# Nanobody mutations at the surface of an RloB domain-containing protein

The target was an RloB domain-containing protein from Gammaproteobacteria, possibly a single domain of it. The binding site combined a loop with neighbouring helices.

Target sequence: MTKRKPPKAKLTALIVGEGSHDKAFLNHMKSIYDGRETGQKVTVDSADGGSPSDIIKSTIRKRHHADFDRRYILMDSDVGISHKDRKRAKSAGIELIISTPVCLEGMLLEIIGEAAFGTNQACKDALHPLLSGRPTMAKSYTEKFTKPILDGSAKSQIITLRNAIGNMKAK

Starting nanobody: QVQLVESGGGLVQPGRSLRLSCAASGYPISSFPTAWYRQAPGKQRELVASISILGRIKYADSVKGRFTISRDNGKNTVYLQMNSLKPEDTAVYYCNVGVGAYWGQGTQVTVSS

Predicted starting complex, target first:
């Protein structure tokens, strides 16, 4: 039987969300920006909780089991990240993306033109009813976080993420 | 795909009123923040009024008390009621949806004696 040629190696990118809500939103963005034409394979995962330092450490370990050309972490806060851990992330080739203001949900509120609230829980209470389903499901973000909304966002975190997922660094 | 069509502009005397409409198609406008911007010749485009998904309304200081933004979700339309018009309100008015994502073609408002 004819043997298939091995496919050309694609660039690989890992994007780790702090939790399941981060992962769901990242998977939603992946459904918009990732595709055959990007020349890369994007893997989205979540951390098992812990401090920001724990998330960095766990992401480094994931890298030991899978070779990735690019690595990102989306987390709610850089408070409590020591200079040492920032250096470890940089040395491991990991870019940290901090959800501002407050948390993921605060950032998402601002992306759709709402004001963020002062606490993580208040941001969640405001954002959750605007989703079309559970915040742990990527499809729940489809109605509010459309490609035109995300393309037009001036949030640096969204610019970084859409460029990373779409392999559009020069563009 | 969202398409926006503005209407309701024209030439009016100072102190008169106009109501601008922005009819949207493609998606429900209730799913997006909406706004009116204006651009006078030689000036940068400026925000006039906005309404968020949750109904939070903002106005430029120069139009507070005179202009009212509203929307009718059943007609998928955003309005700008412009009262007590002044010559300085002369501009092309643009409908915007999605925090800069979608723009209409604009409608001219001219306030002149």
């Amino acid at each position: 039987m004819t043997k298939r040629k091995p496919p050309k190696a694609k660039l690989t990118a890992l994007i780790v969300g702090e939790g399941s809500h981060d992962k769901a939103f990242l998977n939603h963005m992946k459904s918009i920006y990732d595709g055959r034409e990007t020349g890369q394979k994007v893997t989205v995962d979540s951390a098992d909780g812990g401090s920001p330092s724990d998330i960095i450490k766990s992401t480094i370990r994931k890298r030991h089991h899978a070779d990735f050309d690019r690595r990102y972490i989306l987390m709610d806060s850089d408070v409590g990240i020591s200079h040492k851990d920032r250096k470890r992330a940089k040395s491991a080739g990991i870019e940290l993306i901090i959800s501002t203001p407050v948390c993921l949900e605060g950032m998402l509120l601002e992306i759709i033109g709402e004001a963020a609230f002062g606490t993580n829980q208040a941001c969640k209470d405001a954002l959750h009813p605007l989703l079309s389903g559970r915040p742990t499901m990527a499809k729940s973000y489809t109605e509010k976080f459309t490609k035109p909304i995300l393309d037009g966002s001036a949030k640096s975190q969204i610019i970084t993420l859409r460029n990373a997922i779409g392999n559009m660094k020069a563009k | 795909q969202v398409q926006l069509v503005e209407s309701g502009g024209g030439l009016v005397q100072p102190g008169r009123s106009l109501r601008l409409s922005c009819a949207a198609s493609g998606y429900p406008i209730s799913s997006f923040p909406t706004a009116w911007y204006r651009q006078a010749p030689g000036k940068q485009r400026e925000l006039v009024a906005s309404i968020s998904i949750l109904g939070r309304i903002k106005y430029a200081d120069s139009v507070k008390g005179r202009f009212t933004i509203s929307r009718d979700n059943g007609k998928n339309t955003v309005y700008l009621q412009m009262n007590s018009l002044k010559p300085e309100d002369t501009a092309v008015y643009y409908c915007n949806v999605g925090v800069g994502a979608y723009w209409g073609q604009g409608t001219q408002v001219t306030v002149s004696s």

The loop included target Gly113 and Glu114, and the helices supplied Ile112, Lys144, Pro148 and Ile149. Nanobody residues were numbered sequentially, and each mutant was built on and compared with the best design so far, the incumbent. All structures and binding effects were model predictions, so experiments might show otherwise.

## L54Y

Leu54 in CDR2 lay against target Glu114 and shared a backbone hydrogen bond with it. Tyrosine here was predicted to destabilize the complex. The mutant had no reliable pose, perhaps because the long, rigid ring did not fit.

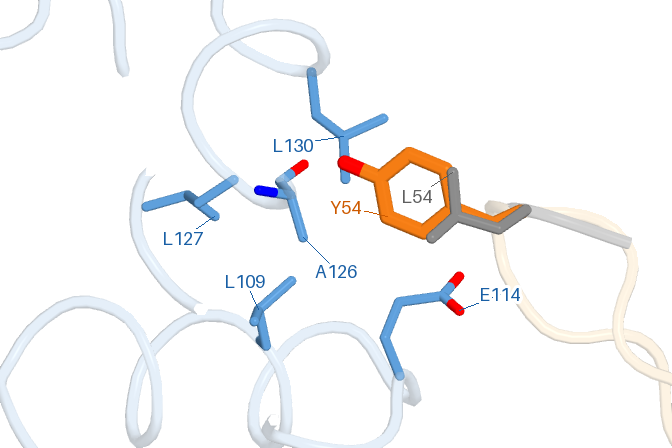
L54Y overlaid on the incumbent's pose near target Glu114, Leu127 and Leu130, with the old side chain gray, the new orange and target residues blue. Throughout, dashed lines are the polar contacts of just the one model drawn; only those that persist from model to model count as bonds in the text.

## V99P

Val99 in CDR3 touched target Ile112. With proline, the modelled interaction was essentially unchanged, and the incumbent stayed. Pro99 kept that nonpolar contact and added target Gly113, while Leu54 reached target Phe117, to no net benefit.

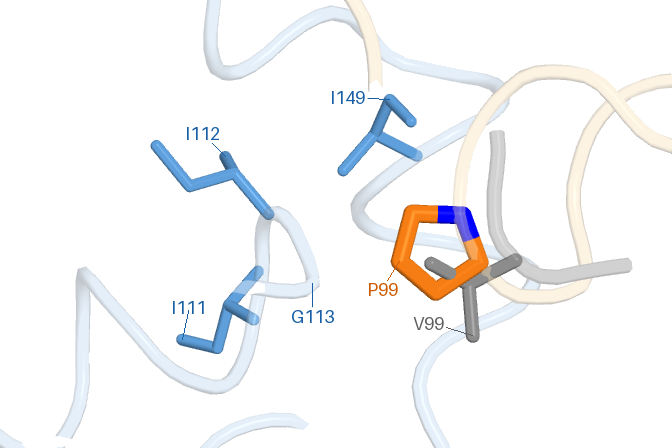
V99P beside target Ile111, Ile112, Gly113 and Ile149.

## P33G

Pro33 in CDR1 rested on target Ile112 and Gly113. Glycine left predicted stability about the same and was not kept. Gly33 formed a backbone-to-backbone hydrogen bond with Ile112, Arg56 bonded to the backbone of target Ala115, and Leu54 met target Phe117. Lost packing, including Ile53 against target Lys144, may have offset these gains.

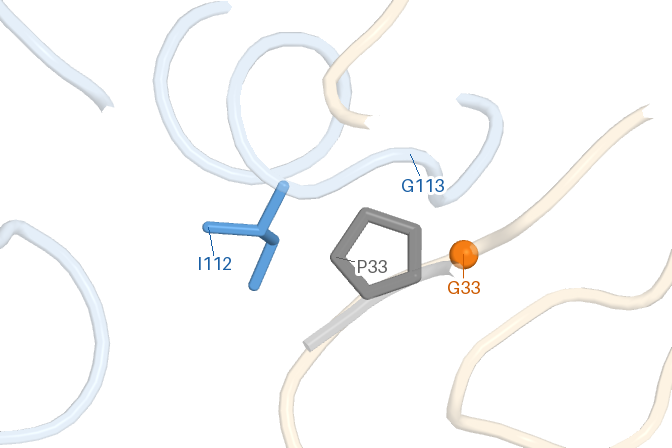
P33G beside target Ile112 and Gly113.

## L54V and Y102W

Leu54 contacted target Glu114, and Tyr102 in CDR3 touched target Pro148. Together, the mutations were predicted to stabilize the complex, and this mutant became the incumbent. The pose shifted, placing Val54 against target Lys144 and Trp102 over target Gly152. Tyr27 and Phe32 took over from Ala101 at Pro148, and Ser52 met target Gly113, although backbone bonds to Glu114 were lost. A shorter side chain and a broader ring may have seated better, but neither was tested alone.

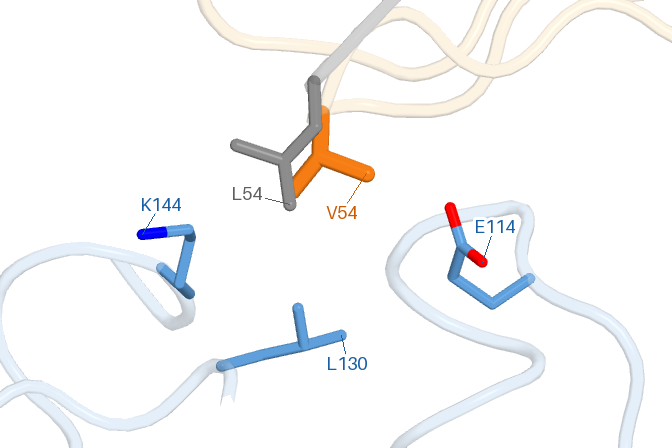
L54V near target Glu114, Leu130 and Lys144, with the old binder overlaid on the new pose.

## S31D

Ser31 in CDR1 only grazed target Ile149. Aspartate made no appreciable difference to the modelled interaction and was dropped. Its contact was equally faint, suggesting a peripheral position that tolerated charge.

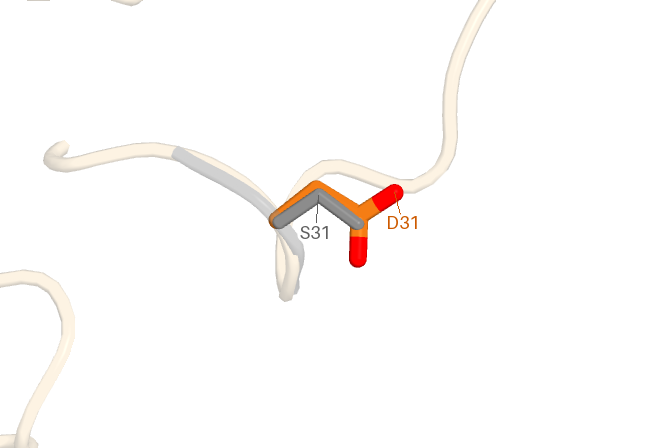
S31D, with no target residue close enough to draw.

## S52L and V54E

In CDR2, Ser52 nestled against target Gly113 and Glu114, hydrogen-bonding to the latter, while Val54 touched target Lys144. The modelled interaction became much weaker with this pair, and no dependable pose emerged. Leucine lacked serine's hydroxyl, and glutamate may have been repelled by Glu114, but the effects could not be separated.

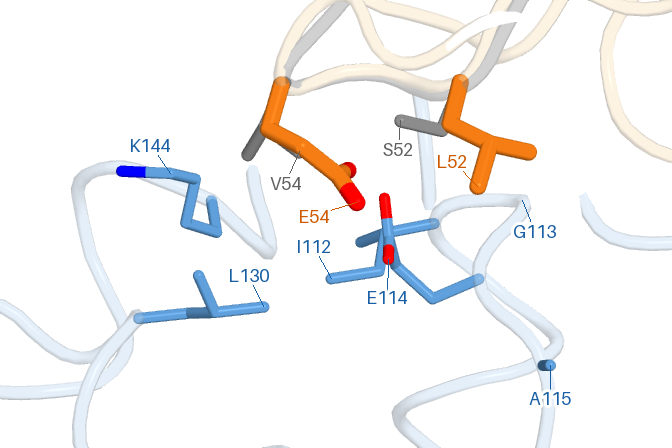
S52L and V54E overlaid on the incumbent's pose near target Gly113, Glu114 and Lys144.

## S52I

Isoleucine alone replaced Ser52, the hydrogen-bond partner of target Glu114. It was predicted to destabilize the complex severely. The nanobody could not be placed with confidence, probably because a branched hydrocarbon both crowded the target loop and removed the bond.

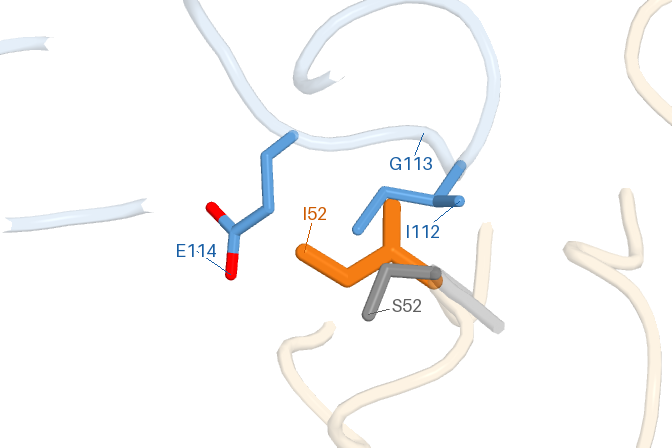
S52I beside target Ile112, Gly113 and Glu114.

## S52Y and A101H

This mutant changed Ser52, beside target Gly113 and Glu114, and Ala101 in CDR3, which touched target Gly152. Predicted stability fell sharply, and the pose was uncertain. Tyrosine's hydroxyl likely sat too far out to substitute for serine's, though histidine may also have contributed.

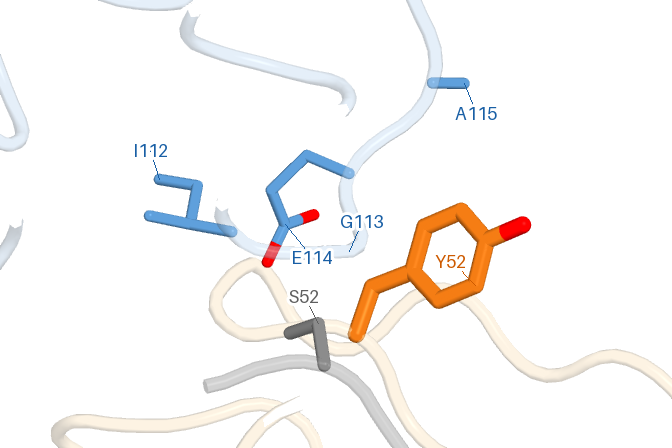
S52Y beside target Ile112, Gly113, Glu114 and Ala115.

## V54Y and W102H

Val54 touched target Lys144, and Trp102 covered target Gly152. Changing both weakened the modelled interaction and left no credible pose. This echoed L54Y, although histidine's smaller, more polar ring could also have cost packing.

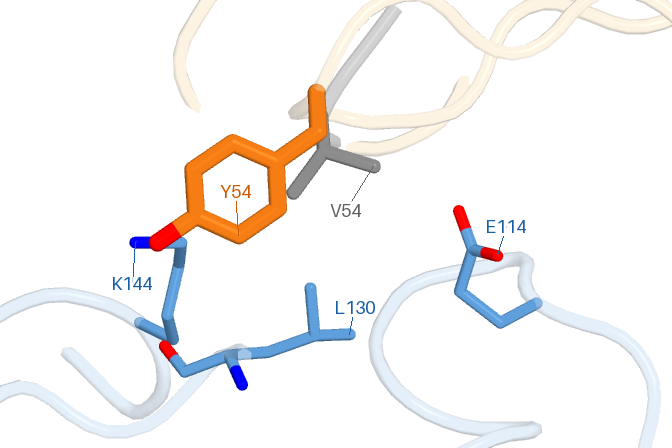
V54Y overlaid on the incumbent's pose near target Glu114, Leu130 and Lys144.

## F32E and I53K

Phe32 in CDR1 lay against target Pro148 and Ile149. Ile53 in CDR2 contacted target Ile112 and Lys144, with a backbone-to-backbone hydrogen bond to Ile112. The two mutations were predicted to destabilize the complex greatly, and no pose was well defined. Both put charges into greasy contacts, and Lys53 may also have repelled Lys144.

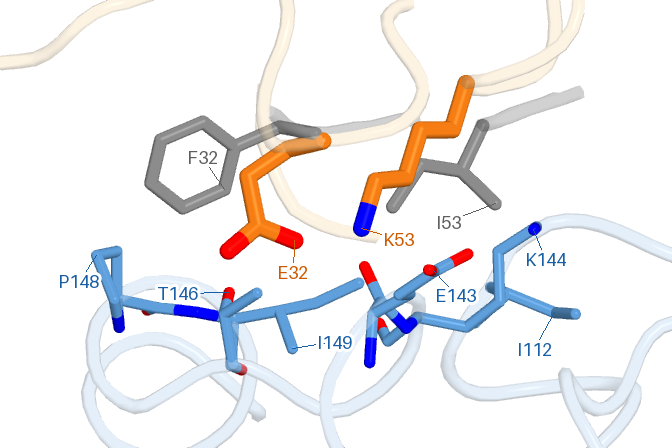
I53K and F32E overlaid on the incumbent's pose near target Ile112, Lys144, Pro148 and Ile149.

## P33Q

Pro33 still rested on target Ile112 and Gly113. Glutamine strengthened the modelled interaction and was carried forward. Gln33 touched only Gly113, but the pose shifted: Ile53 and Val54 both formed backbone hydrogen bonds with target Glu114, and Val54 also leaned against it. Tyr27 and Phe32 left target Pro148, and Ser52 left Gly113. The gain may have come from repositioning CDR2; since glycine had been neutral in the starting design, simply removing proline seemed an incomplete explanation.

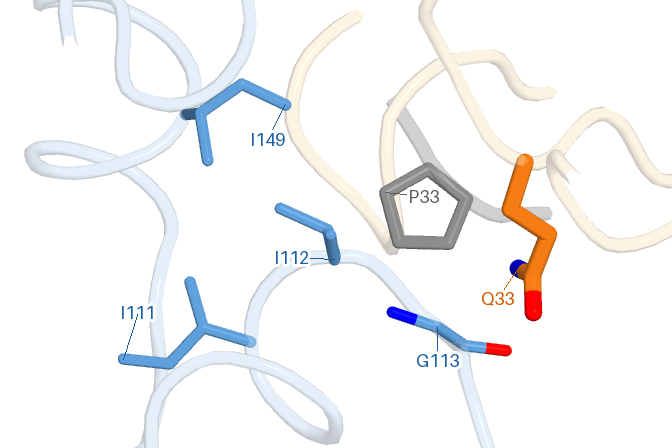
P33Q beside target Ile111, Ile112, Gly113 and Ile149.

## F32Y and I53T

Phe32 now touched target Thr146 and Ile149, while Ile53 contacted target Ile112 and Lys144 and made its backbone bond with Glu114. With both mutations, the modelled interaction was far weaker and the placement unreliable. Each introduced a hydroxyl that may have been costly to bury, but neither was isolated.

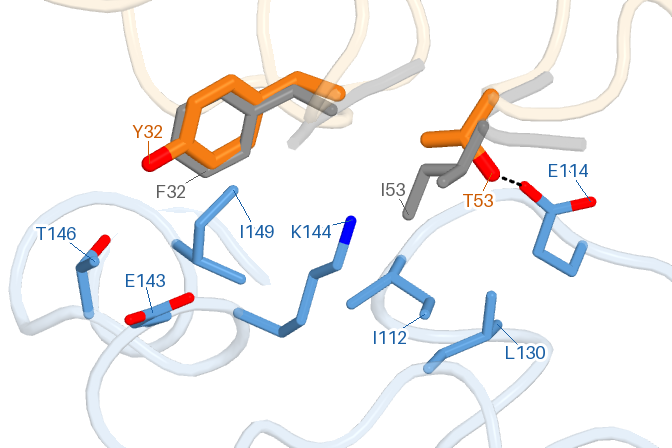
I53T and F32Y near target Ile112, Lys144, Thr146 and Ile149.

## S52D

Ser52 retained its hydrogen bond to target Glu114. Aspartate was predicted to destabilize the complex markedly, leaving no trustworthy pose. Although small and polar, it would normally be unable to donate that bond and probably repelled the glutamate.

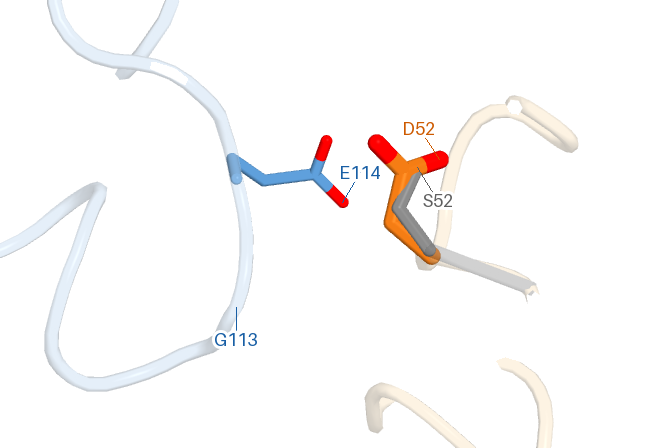
S52D overlaid on the incumbent's pose near target Gly113 and Glu114.

## F32E

Phe32, against target Thr146 and Ile149, was now changed to glutamate alone. The modelled interaction weakened greatly. Glu32 merely brushed target Glu143 and Ile149, and Trp102 lost contact with Ile149. A new hydrogen bond from Tyr27 to the Glu143 backbone apparently could not make up for the missing hydrophobic ring.

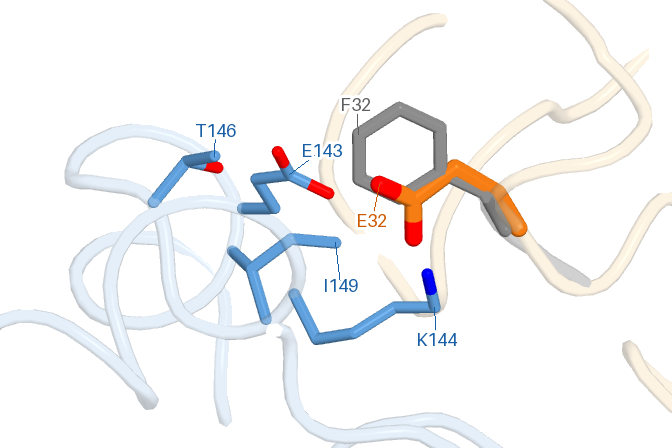
F32E near target Glu143, Lys144, Thr146 and Ile149.

## V99P with Gln33, Val54 and Trp102

Val99 still touched target Ile112 when proline was tried again. This time it was predicted to stabilize the complex, giving a new incumbent. Pro99 touched the same residue, so contacts did not explain the gain. Proline may have stiffened CDR3 in a shape useful only alongside the intervening mutations.

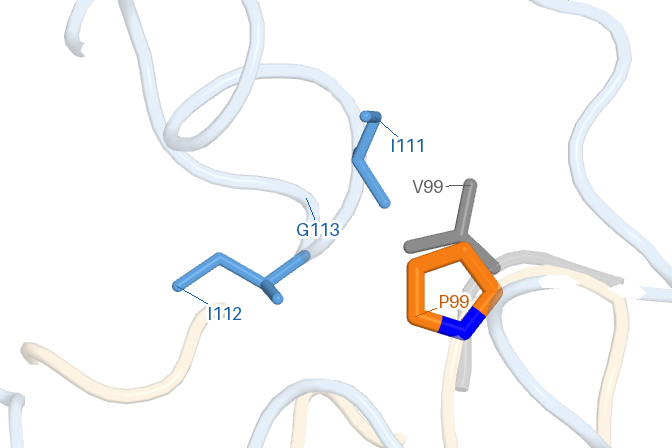
V99P beside target Ile111, Ile112 and Gly113.

## R56F

Arg56 in CDR2 skimmed target Ala115 and Phe117. Predicted stability held about level with phenylalanine, so arginine stayed. Phe56 found no lasting target contact, suggesting that this position contributed little.

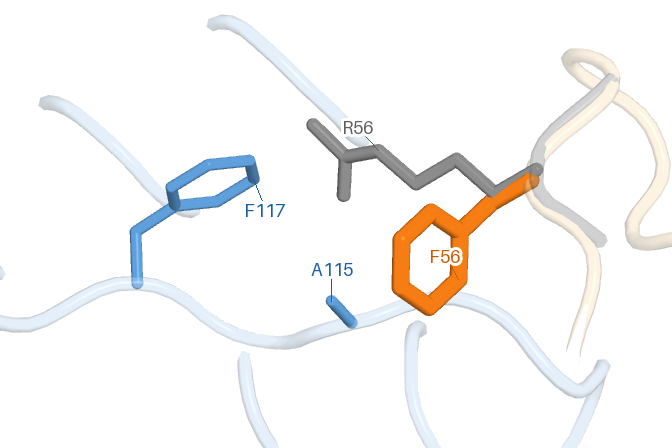
R56F near target Ala115 and Phe117.

## F32W

Phe32 lay against target Ile149. Enlarging it to tryptophan made the modelled interaction much weaker. Trp32 still touched Ile149, but Trp102 lost target Thr146. The larger ring may have disturbed nearby packing, though this contact change hardly explained so large an effect.

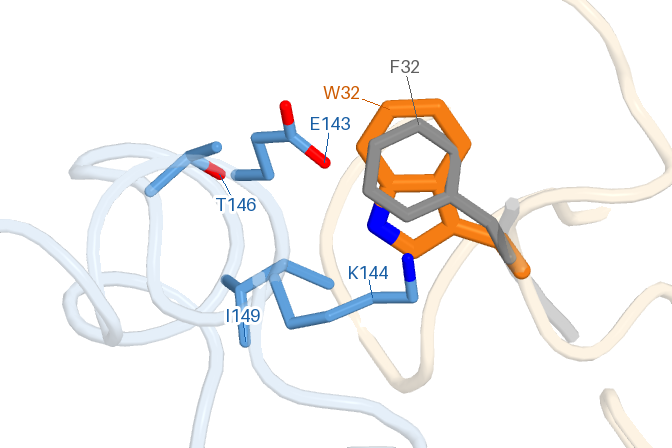
F32W near target Glu143, Lys144, Thr146 and Ile149.

## The resulting design

The best design carried P33Q, L54V, V99P and Y102W. Its modelled interaction was far stronger than that of the starting nanobody, and its interface was confidently predicted.

Final nanobody: QVQLVESGGGLVQPGRSLRLSCAASGYPISSFQTAWYRQAPGKQRELVASISIVGRIKYADSVKGRFTISRDNGKNTVYLQMNSLKPEDTAVYYCNVGPGAWWGQGTQVTVSS

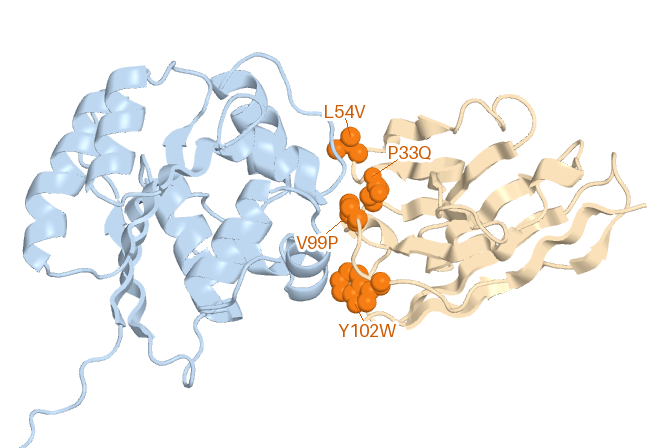
The final complex, with the target pale blue, the nanobody pale orange and side chains differing from the start as orange spheres.

## What the predictions favored

At target Glu114, the predictions favored a small, neutral hydrogen-bond donor, Ser52, supported by backbone bonds from Ile53 and Val54. Position 54 suited a compact aliphatic side chain. Gln33 was preferred to proline beside target Gly113.

Elsewhere they favored closely fitted nonpolar groups: Phe32 on target Ile149, Ile53 against target Ile112 and Lys144, Pro99 on Ile112, Ala101 on target Pro148 and Ile149, and Trp102 on target Thr146 and Pro148. Pro99 helped only in the later background, and positions 53, 101 and 102 were never varied alone. The peripheral positions 31 and 56 tolerated the changes tried.

The predictions argued against bulk or negative charge at nanobody position 52, tyrosine at 54, and either an acid or a larger ring in place of Phe32.